Side-chain swaps in a nanobody modelled against a Leptolyngbya PAS domain-containing protein

The target was a PAS domain-containing protein from an unclassified Leptolyngbya, and the sequence used may be one domain of it.

Target sequence: MMRIFAFLERDAILQQLIEGVIVTDVKGRITFVNDAASRLHGVAKLDVLPEDYSEMYHLYTEEGHPYPAAELPLSRAVLKDEVVKEARWRIRRSDGTEILVEGNARPVYDEQGRKIAAVLTLRAL

Starting nanobody (VHH) sequence: EVQLVESGGGLVQTGDSLRLSCAASGSISTFGFMAWFRQAPGKQRELVARVLSDGDTEYADFAKVRFTISRDTAKQTVYLQMSSLRPEDTAVYYCAVAAFSIQYWGQGTQVTVSS

Modelled complex:
């Protein structure tokens, strides 16, 4: 009971954060997209791997080019163990709107030093 | 590849200080973290402290007050300054680094704190 209640509270907190949150497993498969991230992208597709991030989430560089999938902050965090701060990119939504976002990405490690996830936070500029 | 060389362990008395060092060498020069873990007899290996690639540090609760992790990026070396040592700090201390989804571990250095 206590574990289930605490789990439900954490999930509600993550879903209601002002910033967008996207979480992956160790291979970069997207396992969680909160409400804010879904609104920013216009999509909330799960099970997307790093090579497909840019296409499936419609990601572009600040200059307007398709964002190379391997260079995305979340890709760098999950694949290269990088901490990326204050990176900027554009999202083109299916309704024709485009926004500029700023985000941070990092790997997540357990108490044994094993990578268990990567997380991206982002906000509209 | 990464090779880790640990030093600074030994036998000390309660209240003493020690500084552990771990130098990383090889083809990788940037790490997601550099860290110290420890394993006491009969216990699981546990994180002591780690420093992330952006310089942020993370500590186990038992280490927050008495231990300080730091790094010298130019030398690819991570340090653990341990002060006010207690018998319960007796353990093998392991250096670890992470890069490209691989963890690299040192051989460990023994720290023994006598009464």
């Amino acid at each position: 009971m206590m574990r289930i209640f605490a789990f439900l509270e954490r999930d509600a907190i993550l879903q209601q954060l002002i910033e967008g949150v996207i979480v992956t497993d160790v291979k970069g498969r997207i396992t969680f997209v909160n409400d804010a991230a879904s609104r920013l992208h216009g999509v909330a597709k799960l099970d997307v791997l790093p090579e497909d991030y840019s296409e499936m989430y419609h990601l572009y560089t600040e200059e307007g080019h398709p964002y190379p999938a391997a260079e995305l902050p979340l890709s760098r965090a999950v694949l290269k163990d990088e901490v990326v701060k204050e990176a900027r990119w554009r999202i083109r939504r299916s309704d024709g709107t485009e926004i500029l976002v700023e985000g941070n990405a990092r790997p997540v490690y357990d108490e044994q030093g094993r990578k268990i996830a990567a997380v991206l936070t982002l906000r509209a500029l | 590849e990464v090779q880790l060389v640990e030093s600074g362990g030994g036998l000390v008395q309660t209240g003493d200080s020690l500084r552990l060092s771990c130098a990383a060498s090889g083809s990788i020069s940037t790490f997601g973290f550099m860290a110290w873990f420890r394993q006491a007899p009969g216990k699981q290996r546990e994180l002591v402290a780690r420093v992330l690639s952006d310089g942020d540090t993370e500590y186990a609760d038992f280490a927050k007050v008495r231990f300080t992790i730091s790094r010298d990026t130019a030398k690819q070396t991570v340090y653990l300054q341990m002060s006010s040592l207690r018998p319960e700090d007796t353990a093998v201390y392991y250096c670890a680094v992470a890069a490209f989804s691989i963890q690299y571990w040192g051989q460990g250095t023994q720290v023994t704190v006598s009464s």

Numbering is sequential along each chain and follows no antibody scheme. The site on the target included helical Lys80, loop residue Asp81, strand residues Val83, Lys85, Arg106 and Tyr109, and the loop from Asp110 to Lys115. Nothing was measured in a laboratory: every structure and outcome was a computed prediction. Each candidate carried several swaps in the nanobody and was compared with the reference, the best design up to that point.

Candidate 1. Tyrosine in place of Phe33, lysine in place of Ile102 and leucine in place of Gln103 were together a predicted gain for binding. In CDR1, Tyr33 still lay against target Tyr109 and Gly113 and added a hydrogen bond to the Gly113 backbone, plausibly through its hydroxyl. In CDR3, Leu103 stayed against target Gly113 but gave up glutamine's hydrogen bond there and its contact with Arg114. Position 102 made no lasting contact before or after, and binder Phe100 left target Lys80. The new hydrogen bond may have helped, although no swap was isolated. This candidate became the reference.

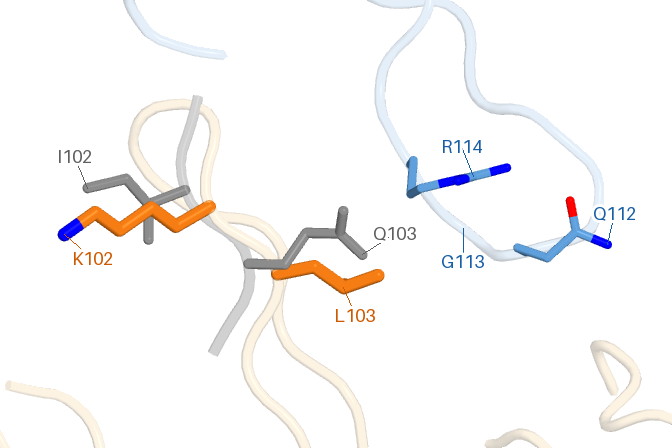
Leucine in place of Gln103 and lysine in place of Ile102 are shown with target Gln112, Gly113 and Arg114, with old side chains gray, new ones orange and target residues blue. Dashes in these pictures mark polar contacts in a single prediction; the text counts only contacts that most of the models share.

Candidate 2. With asparagine in place of Thr30, serine in place of Asp54 and tyrosine in place of Phe100, predicted affinity went up. Position 30 in CDR1 lost its contact with target Glu82. Ser54 in CDR2 remained against target Val83 but, being uncharged, lost the salt bridge to Lys85. Tyr100 kept the backbone hydrogen bond to target Asp81. These contacts did not explain the gain. All three swaps were carried forward.

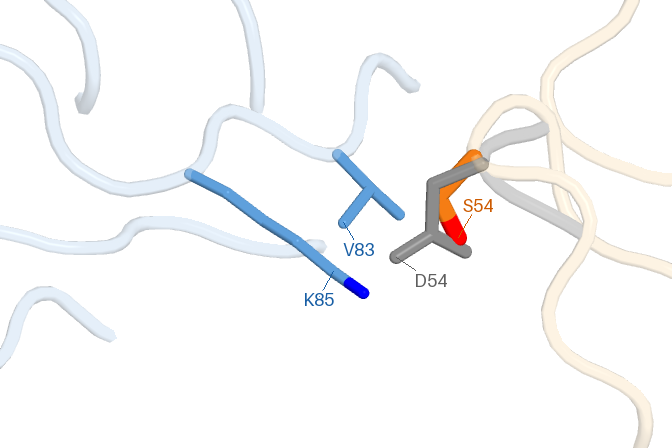
Serine in place of Asp54 is shown with target Val83 and Lys85.

Candidate 3. Between the reference and a variant with phenylalanine in place of Ala98 and valine in place of Ala99, the better predicted binder was the variant. Both CDR3 alanines had only grazed target Asp81. Phe98 reached target Asp81, Tyr109 and Lys115, whereas Val99 made no stable contact. Binder Leu52 settled against target Tyr109, and binder Arg50 recovered hydrogen bonds to the Tyr109 and Asp110 backbone that the starting design had made. Binder Ser53 lost its hydrogen bond to target Val83, and binder Tyr100 and Ser101 lost theirs to Asp81. The large ring probably filled space beside Tyr109 that alanine could not, though Val99 may also have contributed. The variant became the reference.

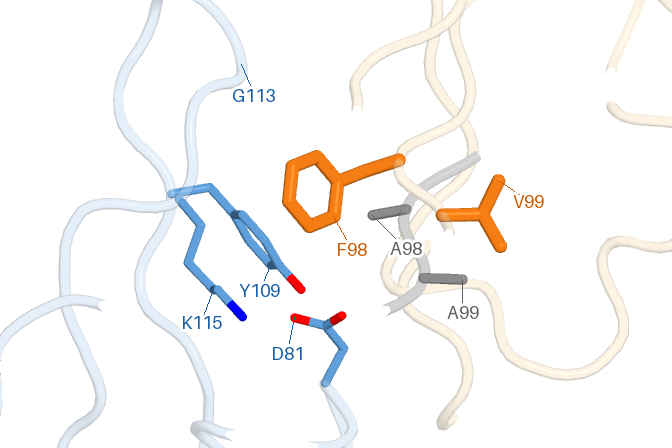
Phenylalanine in place of Ala98 and valine in place of Ala99 are shown with target Asp81, Tyr109 and Lys115.

Candidate 4. Carrying leucine in place of Gly32 and isoleucine in place of Leu103, the modelled complex appeared far less stable than the reference. It could not be placed reliably, so its new contacts were unknown. Gly32 had sat just within reach of target Asp81 and Tyr109, where a side chain may have been too bulky. Isoleucine's earlier branching could also have altered the fit against target Gly113. Neither swap was kept.

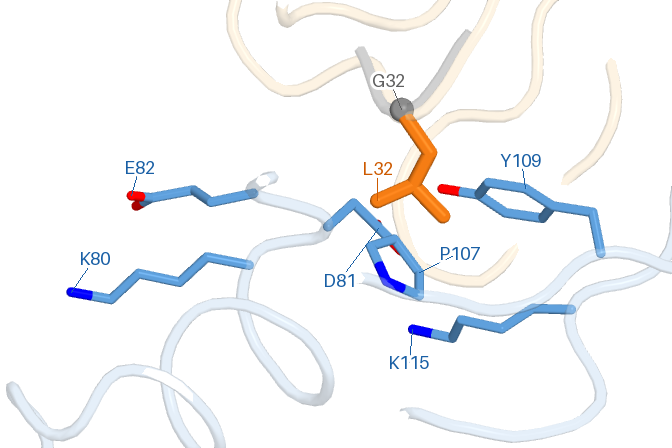
Leucine in place of Gly32 is shown on the earlier design's pose with target Asp81 and Tyr109.

Candidate 5. Phenylalanine in place of Ser29, leucine in place of Phe98 and glutamine in place of Leu103 amounted to a large predicted loss for binding. No dependable binding arrangement emerged. Ser29 had made no regular contact, but Phe98 had lain against target Asp81, Tyr109 and Lys115, and Leu103 against Gly113. Leucine at 98, though nonpolar, may have lacked the ring's broad face. The reference stood.

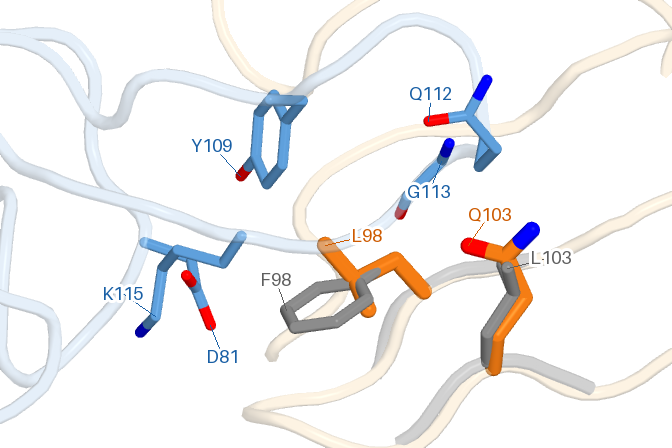
Leucine in place of Phe98 and glutamine in place of Leu103 are shown on the earlier design's pose with target Asp81, Tyr109, Gly113 and Lys115.

Candidate 6. With threonine in place of Asn30, aspartate in place of Ser54 and lysine in place of Phe98, predicted affinity fell sharply. The nanobody's position was left uncertain. The first two swaps restored starting residues near target Lys80 and Val83. Lysine at 98 might have paired with target Asp81, but it removed the ring and could have brought like charge near Lys115. The candidate was dropped.

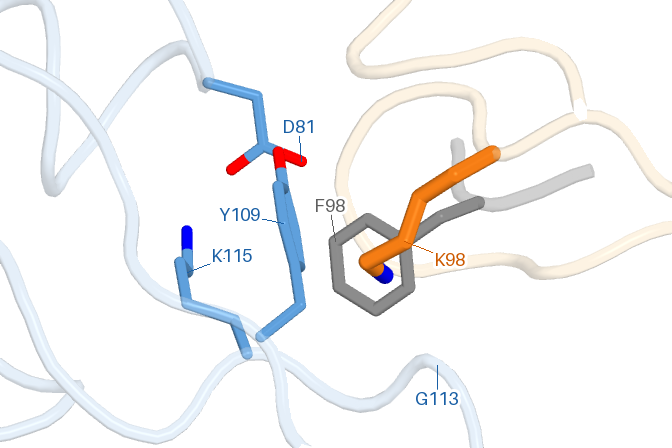
Lysine in place of Phe98 is shown with target Asp81, Tyr109 and Lys115.

Candidate 7. Between the reference and a variant with threonine in place of Asn30, phenylalanine in place of Tyr33 and glutamine in place of Leu103, the better predicted binder was the reference, by far. The variant had no trustworthy placement. Phenylalanine lacked the hydroxyl that probably bonded Tyr33 to the target Gly113 backbone. However, all three residues had been accommodated in the starting design, so their effect seemed to depend on the surrounding sequence. None was retained.

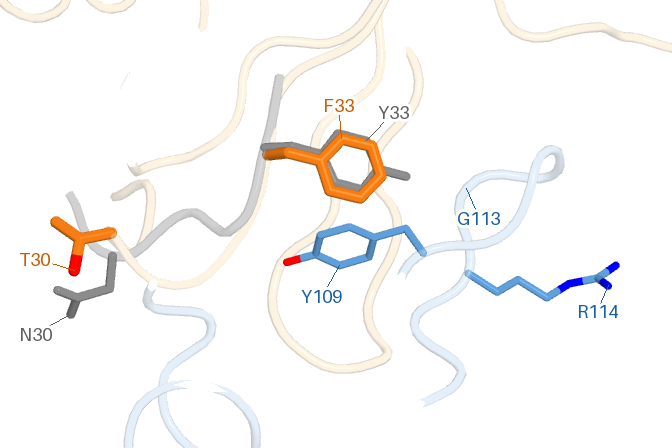
Phenylalanine in place of Tyr33 and threonine in place of Asn30 are shown on the earlier design's pose with target Tyr109 and Gly113.

Candidate 8. Carrying arginine in place of Tyr33, phenylalanine in place of Ser54 and tyrosine in place of Glu58, the modelled complex appeared much less stable than the reference. Its geometry was unresolved. The swaps removed a ring from beside target Tyr109, added bulk where serine had met Val83, and eliminated the CDR2 charge paired with target Arg106. Any of these could have been responsible, and the reference was kept.

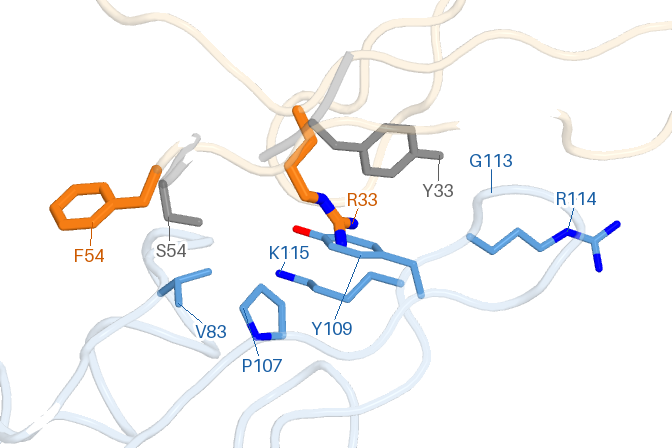
Arginine in place of Tyr33 and phenylalanine in place of Ser54 are shown on the earlier design's pose with target Val83, Tyr109 and Gly113.

Candidate 9. Isoleucine in place of Ser53, glycine in place of Ser54 and arginine in place of Glu58 were a major predicted loss for binding. No convincing complex was obtained. Ser53 had only brushed target Asp81, and Ser54 had rested on Val83. Arginine at 58 replaced the salt-bridge partner of target Arg106 with a like charge, a plausible source of repulsion. The swaps were discarded.

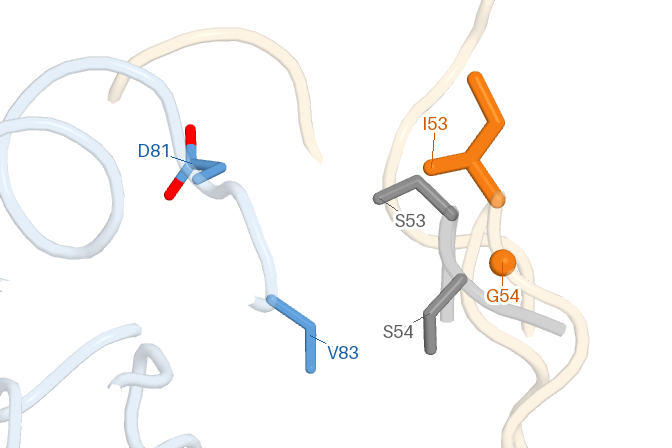
Isoleucine in place of Ser53 and glycine in place of Ser54 are shown on the earlier design's pose with target Asp81 and Val83.

Candidate 10. With leucine in place of Tyr33, phenylalanine in place of Arg50 and glutamate in place of Asp56, predicted affinity dropped steeply. The binding mode was indeterminate. Neither nonpolar side chain could supply the hydrogen bonds that Tyr33 and Arg50 had made to the target backbone at Gly113, Tyr109 and Asp110. Glutamate preserved the charge facing target Lys85, making it the less likely cause. The reference was unchanged.

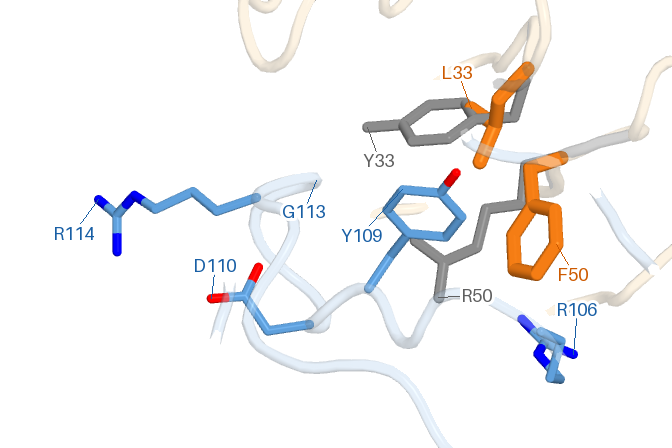
Leucine in place of Tyr33 and phenylalanine in place of Arg50 are shown on the earlier design's pose with target Tyr109, Asp110 and Gly113.

Candidate 11. Between the reference and a variant with phenylalanine in place of Tyr33, aspartate in place of Ser54 and arginine in place of Phe98, the reference was much the better predicted binder. The variant could not be positioned with confidence. It lacked both the hydroxyl near target Gly113 and the CDR3 ring beside Tyr109. Any attraction of Arg98 to target Asp81, or of Asp54 to Lys85, apparently did not compensate. It was set aside.

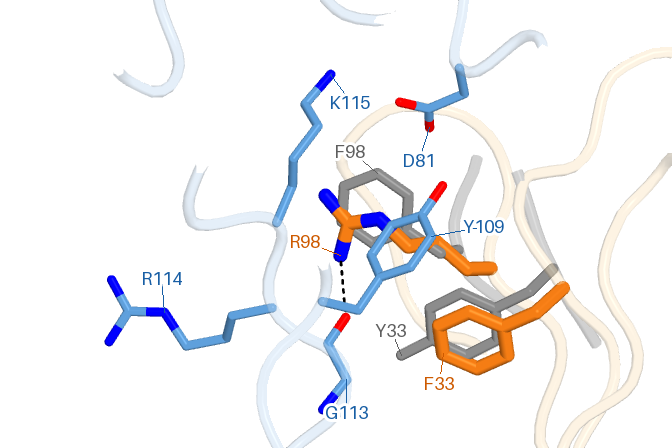
Arginine in place of Phe98 and phenylalanine in place of Tyr33 are shown with target Asp81, Tyr109, Gly113 and Lys115.

Candidate 12. Carrying lysine in place of Tyr33, leucine in place of Ser53 and methionine in place of Glu58, the modelled complex appeared far less stable than the reference. No reliable orientation was found. Lysine offered no ring to target Tyr109, leucine put a nonpolar group near acidic Asp81, and methionine could not form the salt bridge to Arg106. Their separate costs were unknown, and the reference remained.

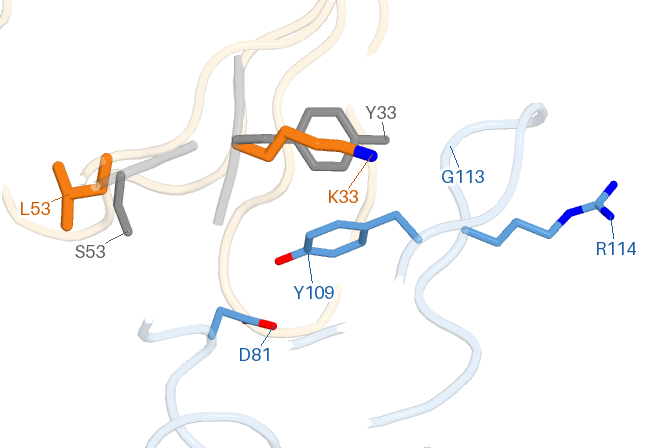
Lysine in place of Tyr33 and leucine in place of Ser53 are shown on the earlier design's pose with target Asp81, Tyr109 and Gly113.

Candidate 13. Aspartate in place of Ser54, alanine in place of Phe98 and glutamine in place of Leu103 were a large predicted loss for binding. Here the new contacts could be read. Asp54 regained the salt bridge to target Lys85. Gln103 hydrogen-bonded to the backbone of target Gln112 and Gly113 and touched Arg114, while binder Ser101 bonded to target Asp81 and Lys115. However, Ala98 made no lasting contact, binder Leu52 left target Tyr109, and binder Arg50 lost its bonds to the Tyr109 and Asp110 backbone. This reversed much of what candidate 3 had changed, suggesting that the cluster around Tyr109 mattered more than the added polar contacts. The swaps were not adopted.

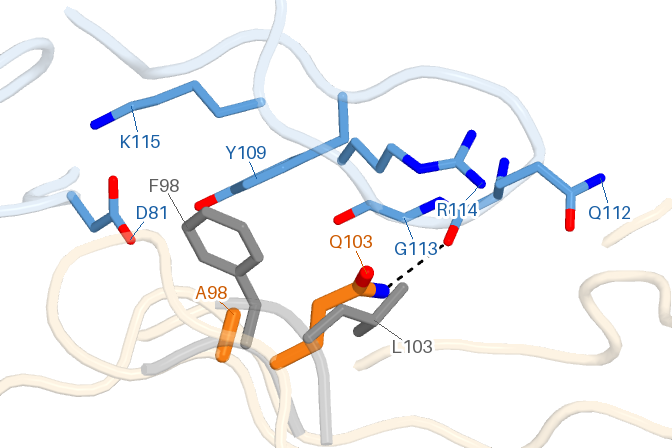
Glutamine in place of Leu103 and alanine in place of Phe98 are shown with target Asp81, Tyr109, Gln112, Gly113 and Arg114.

Candidate 14. With lysine in place of Arg50, asparagine in place of Ser54 and asparagine in place of Asp56, predicted affinity declined greatly. The placement was too uncertain to interpret. Lysine kept the charge but lacked arginine's flat, branched tip, which may have been needed to bridge the target backbone at Tyr109 and Asp110. Asn54 was larger than the serine beside target Val83, and neutral Asn56 could not form the salt bridge to Lys85. The reference was retained.

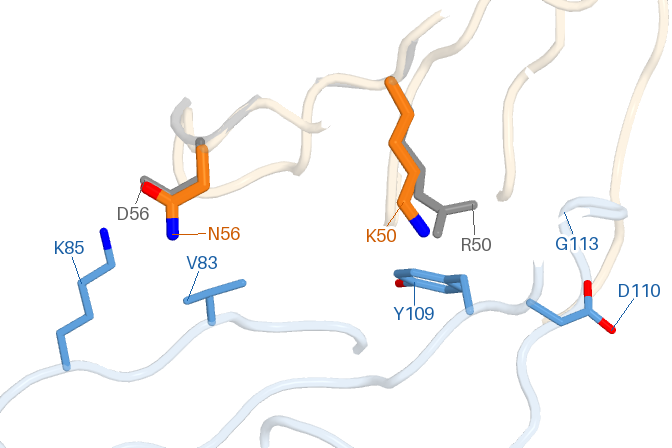
Lysine in place of Arg50 and asparagine in place of Asp56 are shown on the earlier design's pose with target Lys85, Tyr109 and Asp110.

Candidate 15. Between the reference and a variant with arginine in place of Tyr100 and glutamine in place of Leu103, the better predicted binder was the reference, by a wide margin. The variant yielded no credible arrangement. Tyr100 had no persistent target contact, and glutamine at 103 had met target Gly113 in other designs, so the contacts did not account for the loss. Both swaps were dropped.

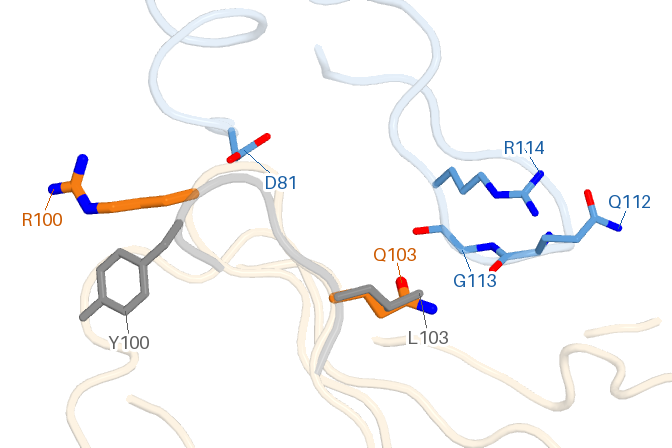
Glutamine in place of Leu103 and arginine in place of Tyr100 are shown on the earlier design's pose with target Asp81, Gly113 and Arg114.

Candidate 16. Carrying glutamate in place of Asn30, leucine in place of Tyr33 and tyrosine in place of Leu103, the modelled complex appeared much less stable than the reference. Its structure was again uncertain. Asn30 had only skimmed target Lys80. The other swaps altered residues lying against target Gly113, removing a ring and hydroxyl at 33 and possibly crowding the loop at 103. The reference stood.

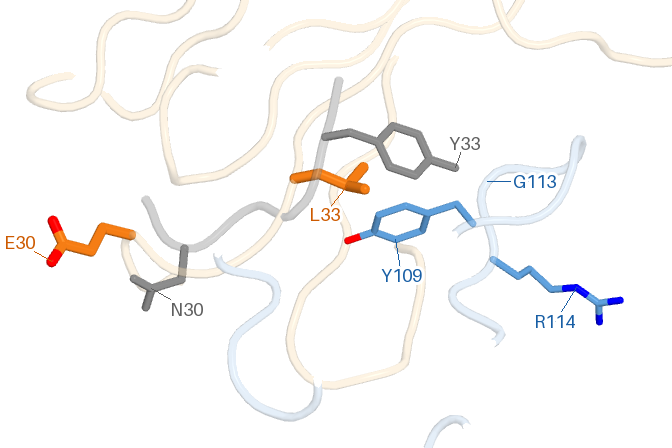
Leucine in place of Tyr33 and glutamate in place of Asn30 are shown with target Tyr109, Gly113 and Arg114.

The best design overall was candidate 3, which carried Asn30, Tyr33, Ser54, Phe98, Val99, Tyr100, Lys102 and Leu103. It was predicted to bind far better than the starting nanobody, although confidence in its interface was only moderate.

Final sequence: EVQLVESGGGLVQTGDSLRLSCAASGSISNFGYMAWFRQAPGKQRELVARVLSSGDTEYADFAKVRFTISRDTAKQTVYLQMSSLRPEDTAVYYCAVFVYSKLYWGQGTQVTVSS

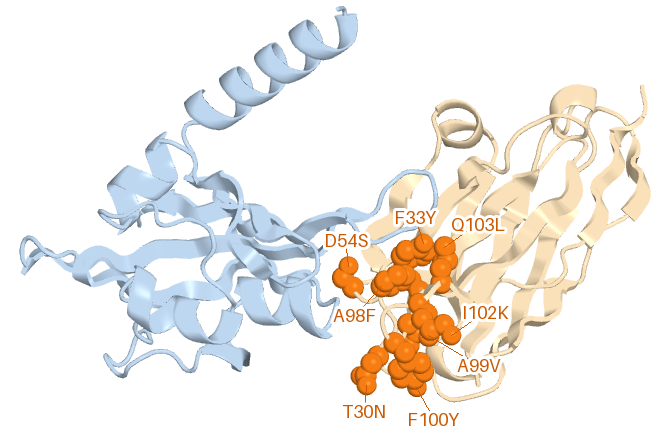
The whole final complex is shown with the target pale blue, the binder pale orange and side chains that differ from the start as orange spheres.

Because swaps always came in groups, preferences at single positions remained inferences. The predictions favored a binder that surrounded target Tyr109, using an aromatic ring at 98, tyrosine at 33, leucine at 52 and arginine at 50. Tyr33 and Arg50 also supplied hydrogen bonds to the target backbone. Around this core, the favored design placed leucine at 103 against target Gly113, framework Phe37 against Gln112, a small serine at 54 against Val83, and acidic residues at 56 and 58 opposite Lys85 and Arg106. The predictions disfavored combinations that put smaller or charged residues at 98, replaced Tyr33 or Arg50, removed the charge at 56 or 58, enlarged positions 32 or 53, or exchanged Ser54 or Leu103. Extra polar contacts at the edge of the site did not appear to make up for weaker packing around target Tyr109.